The target is a nucleoid-associated protein from Crocinitomicaceae.

Target sequence: MVNKYKGLFIFVNKNETMFGKGMMKKLEQMQQQVEETKSRLDNVKLIGEAMEGKVRVEVNGNGVITDITAKDDLPKEELIDLIMVAANRALDQANRTKEMEMAQSAKGIIPGM

Starting binder: SEMKKAAAQLKEASEGLSDDVQDKADELQDAVNNGASPDVIAEKLDNFGDAARENIAAEKAAEEGGELSEDGPRRFQRIIQIILLLVILNMMQ

In silico complex, binder last:
């Protein structure tokens, strides 16, 4: 992880006095924060719907589908299409939520934010 | 997306810096907007860091009898904040 950003961390470290001390410790905290946020996102529930709620897909904040419900009388091909629509809507919400949670968490680690 | 917003903020913060810094910010923004892999985005971030380092070195060399301090302008503080945000967001992908 850190080796991918080697030149970038050299730049940041050389300017650390402008933003505070312990930049490498901050990077370690950033990695830990990513793992903690991923764990919290397991408990977030997001719903995508199709056909006025007749098809519902529930996902968690990490994009895992946790429930699918549908009305009993839908034709098979229609049901498959509606599940795909509902799932993509739920996954879009999950992606947005994950980005927001991570960005908000970063503000607590990055000096001056 | 938060990644796209941060890349746009970095480009904006890079205005007035060297052409190389601006070029690397453009390349990073393009990679983010096109959905490049986290490895490609990390490479573009690293390239930006190299350009920024050269820009600061050139400014310090021009200042050897001059006005600006080694602490640098507040604009580099904002650039570093945005870079760290991009790293965190990229780690999440």
């Amino acid at each position: 992880m850190v080796n991918k950003y080697k030149g970038l961390f050299i730049f940041v470290n050389k300017n650390e006095t402008m933003f505070g001390k312990g930049m490498m410790k901050k990077l370690e905290q950033m990695q830990q924060q990513v793992e903690e946020t991923k764990s919290r996102l397991d408990n977030v529930k997001l719903i995508g719907e199709a056909m006025e709620g007749k098809v519902r897909v529930e996902v968690n904040g990490n994009g895992v589908i946790t429930d699918i419900t549908a009305k009993d009388d839908l034709p098979k091909e229609e049901l498959i299409d509606l599940i795909m629509v509902a799932a993509n809507r739920a996954l879009d919400q999950a992606n947005r939520t994950k980005e927001m949670e991570m960005a908000q968490s970063a503000k607590g680690i990055i000096p001056g934010m | 997306s938060e990644m796209k917003k941060a890349a746009a903020q970095l480009k904006e913060a890079s205005e007035g810096l060297s052409d190389d810094v601006q070029d690397k910010a453009d390349e990073l923004q393009d990679a983010v907007n096109n959905g490049a892999s986290p490895d490609v985005i990390a490479e573009k971030l690293d390239n930006f860091g190299d350009a920024a380092r050269e820009n600061i070195a050139a400014e310090k060399a021009a200042e050897e009898g001059g006005e600006l301090s080694e602490d640098g302008p507040r604009r580099f503080q904002r650039i570093i904040q945005i870079i760290l945000l991009l790293v965190i967001l990229n780690m999440m992908q």

All structures and outcomes here are computed predictions about the binding interface, not measurements.

How would you describe the impact on binding of Asp71Tyr, in the binder's helix 4?

Result: Negligible, by prediction. Asp71 has no steady contact with the target, and the tyrosine variant cannot be placed reliably, so its contacts are uncertain. The starting binder remains the current lead.

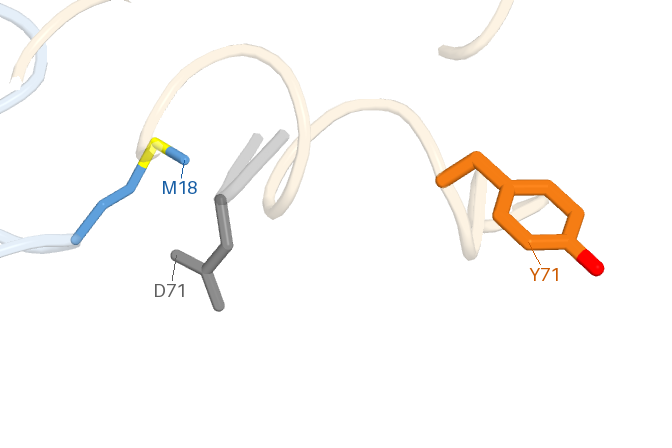
Asp71Tyr, overlaid on the starting pose near target Met18, with the old side chain gray, the new one orange and target residues blue. The close-ups each come from a single predicted structure, whose polar contacts are dashed; some don't hold up in repeat predictions, and the text doesn't count them.

Would you label Ile56Thr, in helix 3, a gain, a loss or neutral?

Result: Neutral, as modelled. Isoleucine rests against target Phe11, while the smaller, polar threonine only grazes it. That contact seems to contribute little, and the lead stands.

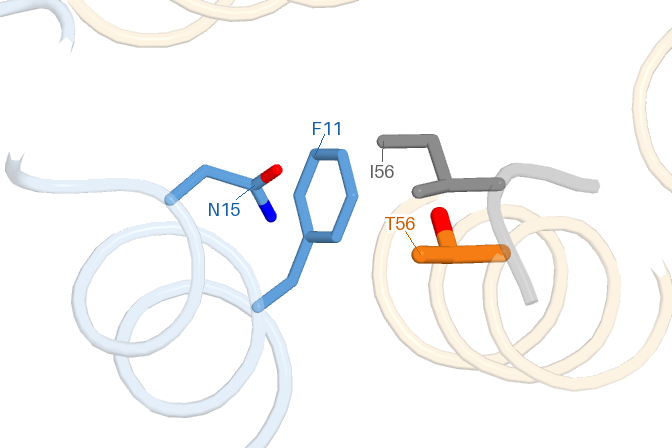
Ile56Thr beside target Phe11 and Asn15.

What is Ile88Phe, in helix 4, likely to do to binding?

Result: It is predicted to enhance it greatly. Isoleucine touches target Met30, Ala106 and Ile110; phenylalanine keeps Ala106 and reaches Gln33, Val34, Met102 and Ser105. The ring probably fills the space between two target helices more fully. This variant becomes the current lead.

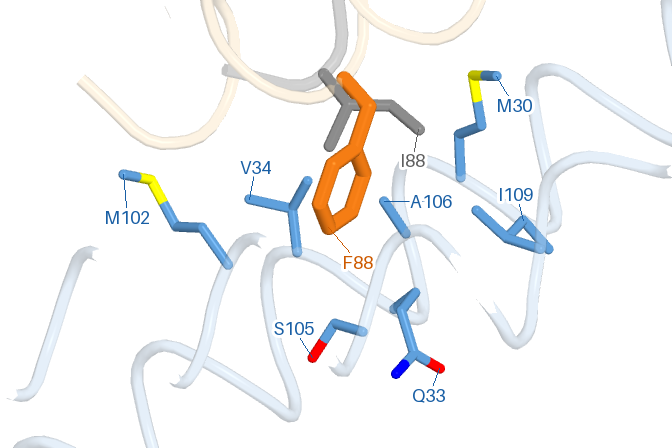
Ile88Phe among target Met30, Gln33, Val34, Met102, Ser105 and Ala106.

Does Phe88His, at the same site, damage binding?

Result: It does; predicted binding suffers. Histidine hydrogen-bonds to target Ser105 but loses Gln33, Met102 and Ala106. The bond apparently cannot repay putting a smaller, polar ring in largely nonpolar surroundings. Phe88 stays.

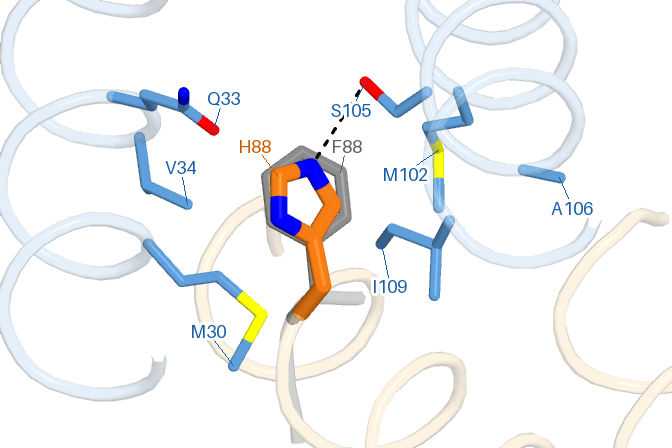
Phe88His with target Met30, Val34, Met102 and Ser105.

What would you expect from Ile83Phe, in helix 4?

Result: Expect weaker binding. Isoleucine contacts target Leu8 and Phe11, whereas phenylalanine keeps only Leu8, and binder Asp46 loses its hydrogen bond to that residue's backbone. The ring may be too bulky here, and it is dropped.

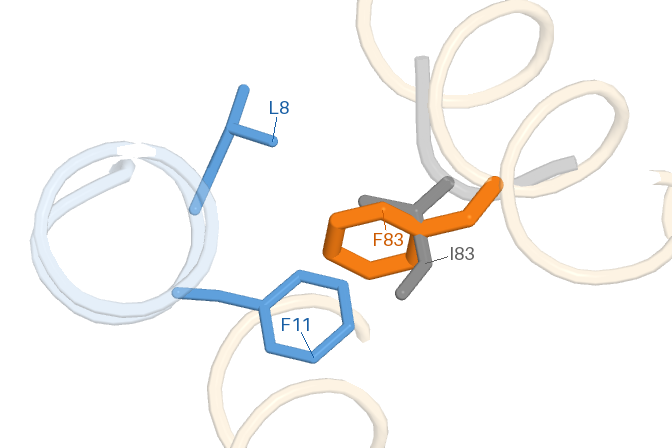
Ile83Phe beside target Leu8 and Phe11.

Does Leu84Val, in helix 4, bring stronger binding than the current lead's?

Result: No, modelled binding weakens. Leucine reaches target Phe19, Met30 and Ile110, while valine meets Met23 and Ile109 instead. Shorter and branched next to the backbone, valine probably fits this hydrophobic patch less well. Leu84 is retained.

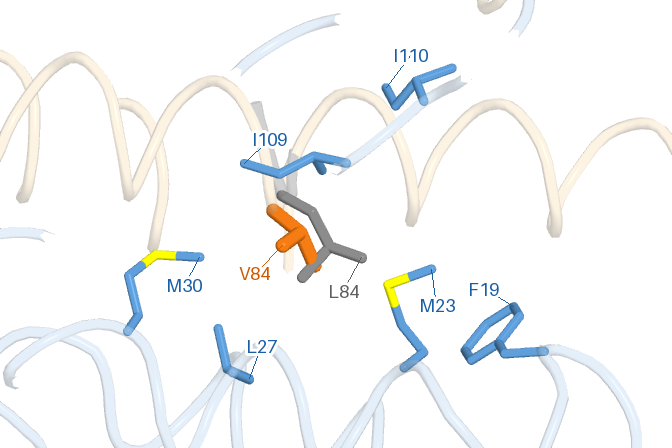
Leu84Val among target Phe19, Met23, Met30, Ile109 and Ile110.

How would you describe the impact of Glu2Leu, in helix 1?

Result: Positive, the prediction says. Glutamate puts a negative charge near target Glu99. Leucine keeps the backbone hydrogen bond to Glu99 and the packing against Glu99 and Ala103, and adds target Met102. Less repulsion and more nonpolar contact may both help. Leu2 joins Phe88 in the current lead.

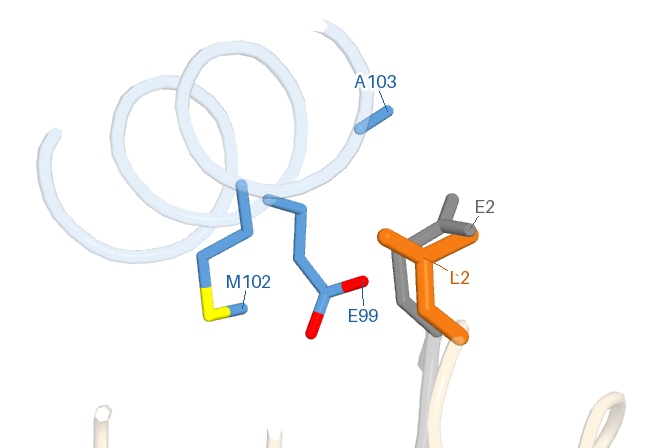
Glu2Leu with target Glu99, Met102 and Ala103.

Is Leu84Ile, back in helix 4, a gain, a loss or neutral?

Result: A large predicted loss. In this lead, leucine touches target Phe9, Phe19, Met30 and Ile110; isoleucine keeps only Ile110. Isoleucine has leucine's size but valine's early branch, which suggests that shape matters here. Leucine stays.

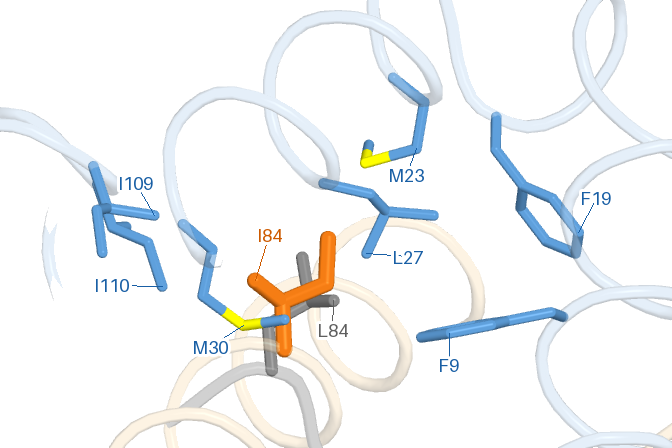
Leu84Ile among target Phe9, Phe19, Met30 and Ile110.

What is Phe88Glu, in helix 4, likely to do?

Result: Diminish binding sharply, as computed. Glutamate keeps target Met30 and Val34 and adds Ile109, but loses Gln33, Met102, Ser105 and Ala106. Burying a charge among nonpolar side chains is probably costly, and the lead is unchanged.

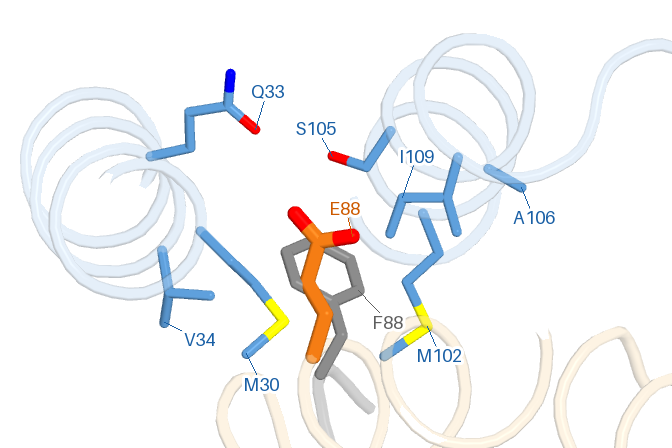
Phe88Glu with target Met30, Val34, Met102 and Ile109.

Does Ala52Leu, in helix 3, damage binding?

Result: It does; binding is predicted to suffer. Alanine sits against target Phe11, but leucine finds no lasting partner, and binder Ile83 loses Phe11 too. The extra bulk seems to disturb the packing around that ring, so Ala52 stays.

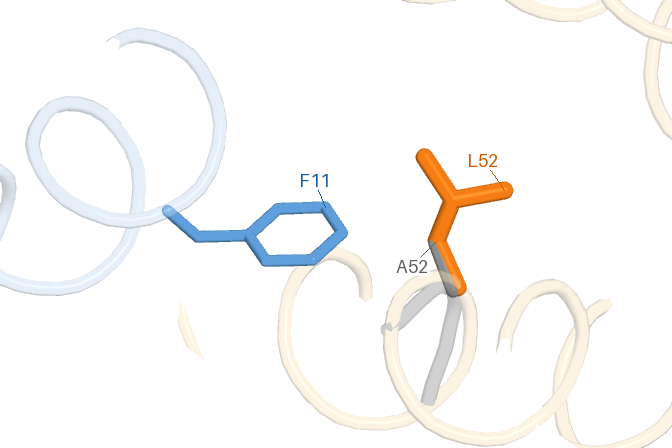
Ala52Leu near target Phe11.

What would you expect if Gln77Arg were applied to helix 4?

Result: Expect roughly unchanged binding. Glutamine only brushes target Met18, and arginine makes no consistent contact, so the new charge appears to have nothing to act on. The substitution is not kept.

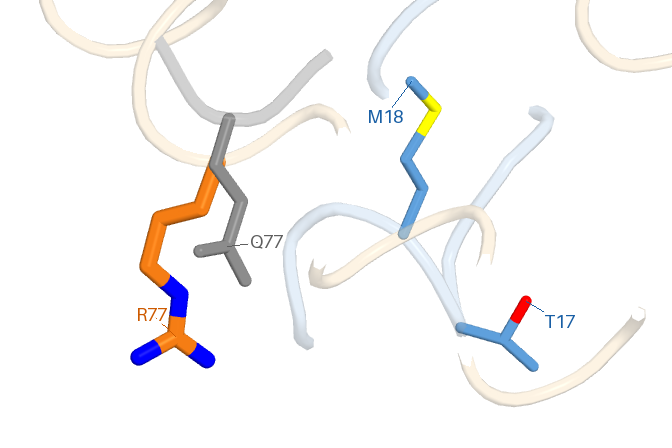
Gln77Arg near target Thr17 and Met18.

Does Met92Ala, at the end of helix 4, strengthen binding?

Result: No; predicted binding about matches the current lead, which stands. Alanine gives up packing against target Thr37 and Lys38, but keeps Val34, Met102 and a backbone hydrogen bond to Lys98, and adds another to Lys38. The long side chain looks dispensable.

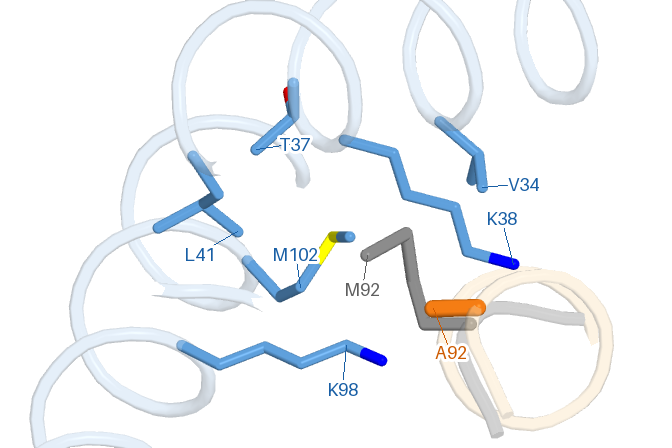
Met92Ala among target Val34, Thr37, Lys38, Lys98 and Met102.

How would you describe the impact of Ser1Glu, at the binder's amino terminus?

Result: Strongly negative, by prediction. Serine scarcely meets target Glu99, whereas glutamate brings a like charge close to it. Repulsion is the likely cause, echoing position 2, though binder Leu84 also loses target Phe19. Ser1 remains.

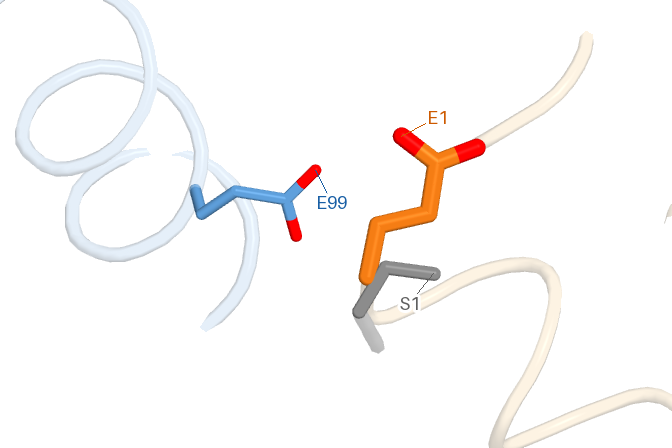
Ser1Glu beside target Glu99.

Would you call Ala52Val, in helix 3, a gain, a loss or neutral?

Result: A computed loss. As with leucine, both this position and binder Ile83 lose contact with target Phe11. Even a modest increase in size seems too much, and alanine is retained.

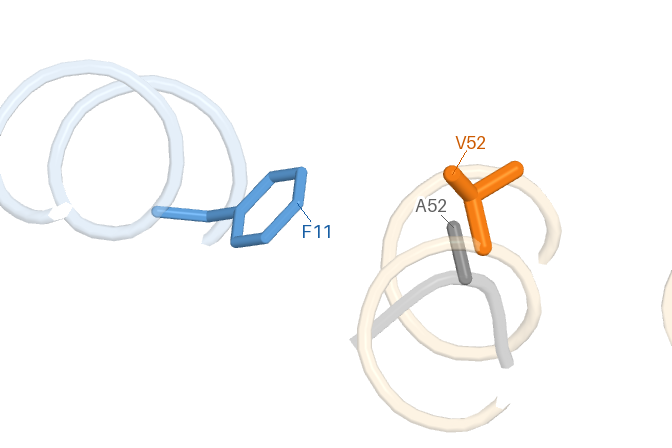
Ala52Val near target Phe11.

What is Asp46Thr, in helix 3, likely to do?

Result: Next to nothing, as modelled. Aspartate hydrogen-bonds to the backbone of target Leu8, while threonine lies against Gly7 instead. The exchange appears about even, and the lead keeps Asp46.

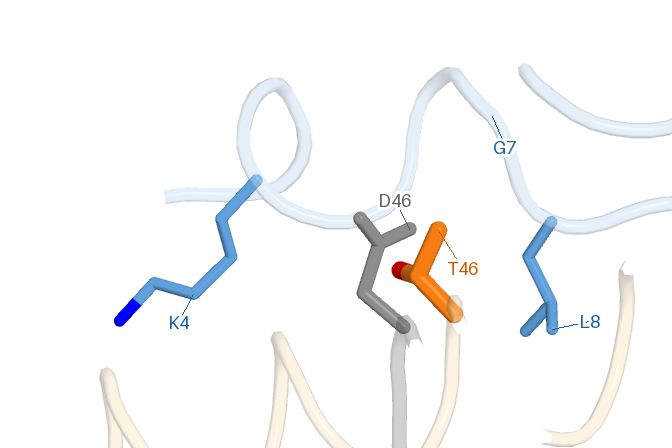
Asp46Thr with target Lys4, Gly7 and Leu8.

Does Ile56Trp, further along helix 3, damage binding?

Result: It does; modelled binding suffers. Tryptophan keeps target Phe11 and trades Asn15 for Met18. Meanwhile binder Ala52 loses target Phe11, and binder Ile80 loses target Val12 and Asn15. Since threonine is tolerated, crowding of the neighbours is a plausible cause. Ile56 stays.

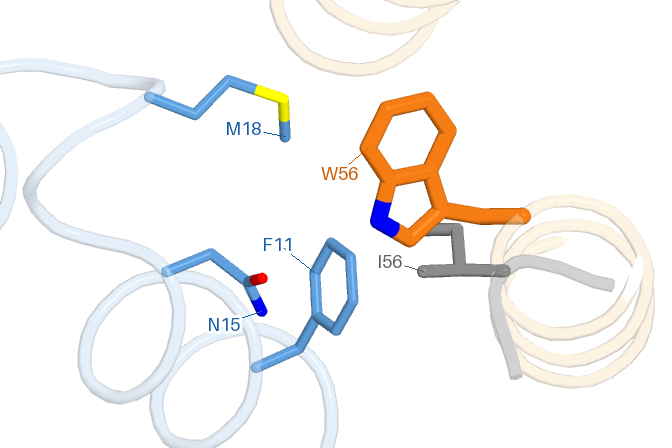
Ile56Trp beside target Phe11, Asn15 and Met18.

What would you expect from Ile83Met, in helix 4?

Result: Expect weaker binding. Methionine touches target Leu8 and Phe11 just as isoleucine does, so its own contacts do not explain the drop. Shifts elsewhere may contribute, including the loss of binder Leu2's hydrogen bond to target Glu99. Ile83 is retained.

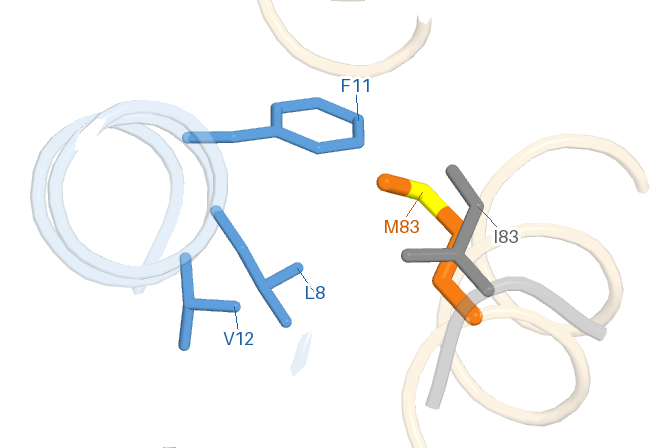
Ile83Met with target Leu8, Phe11 and Val12.

Does Phe88Trp, in helix 4, bring stronger binding than the current lead's?

Result: No, predicted binding weakens. Tryptophan hydrogen-bonds to the backbone of target Met102 and reaches Ile109, but gives up packing against Met30 and Met102. Binder Leu84 also loses target Met30. The double ring may be too large, and Phe88 stays.

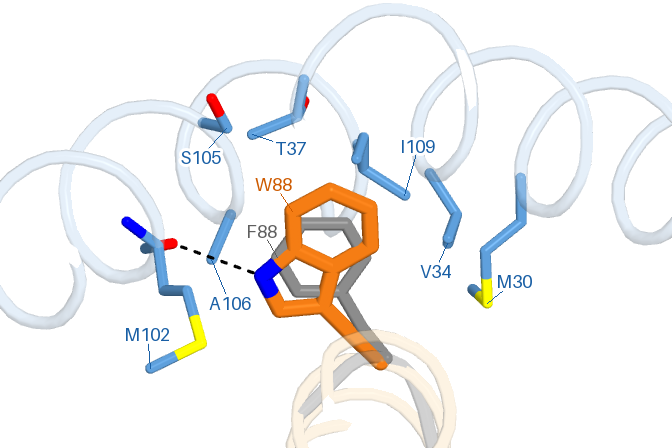
Phe88Trp among target Met30, Val34, Met102, Ser105 and Ile109.

How would you describe the impact of Pro73Lys, early in helix 4?

Result: Positive, as computed. Proline has no stable target contact, while lysine lies against target Met18, presumably through its nonpolar stem. Binder Asp46 also gains target Tyr5 and Gly7, and binder Arg53 gains target Phe11. Replacing proline may steady the helix as well. The substitution is carried forward.

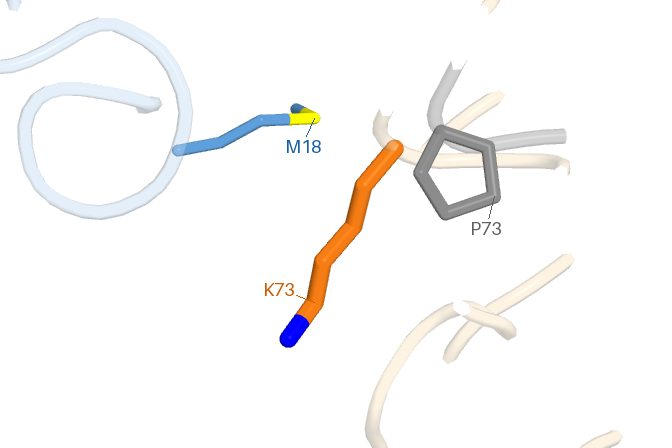
Pro73Lys beside target Met18.

The best design overall is Glu2Leu + Pro73Lys + Ile88Phe, predicted to bind far better than the start, with a confidently modelled interface.

Final binder: SLMKKAAAQLKEASEGLSDDVQDKADELQDAVNNGASPDVIAEKLDNFGDAARENIAAEKAAEEGGELSEDGKRRFQRIIQIILLLVFLNMMQ

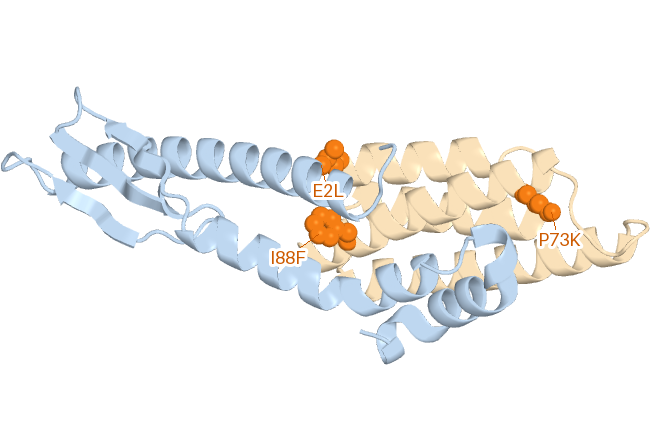
The final complex, with the target pale blue, the binder pale orange and the side chains of Leu2, Lys73 and Phe88 as orange spheres.

So what does this target want from a binder? The predictions favor a hydrophobic face on helix 4, with closely fitted shapes. Phenylalanine suits position 88, between target Val34 and Met102, better than isoleucine, histidine, glutamate or tryptophan. Position 84 prefers leucine to valine or isoleucine against target Met30 and Ile110. Position 83 prefers isoleucine to phenylalanine or methionine against target Leu8 and Phe11, and lysine beats proline at 73, beside target Met18.

Around that face, the predictions favor alanine at 52 and leucine at 2, and they tolerate threonine at 46 or 56, arginine at 77 and alanine at 92. They disfavor extra bulk at 52 and 56, next to target Phe11, and negative charge at the binder's first two positions, next to target Glu99.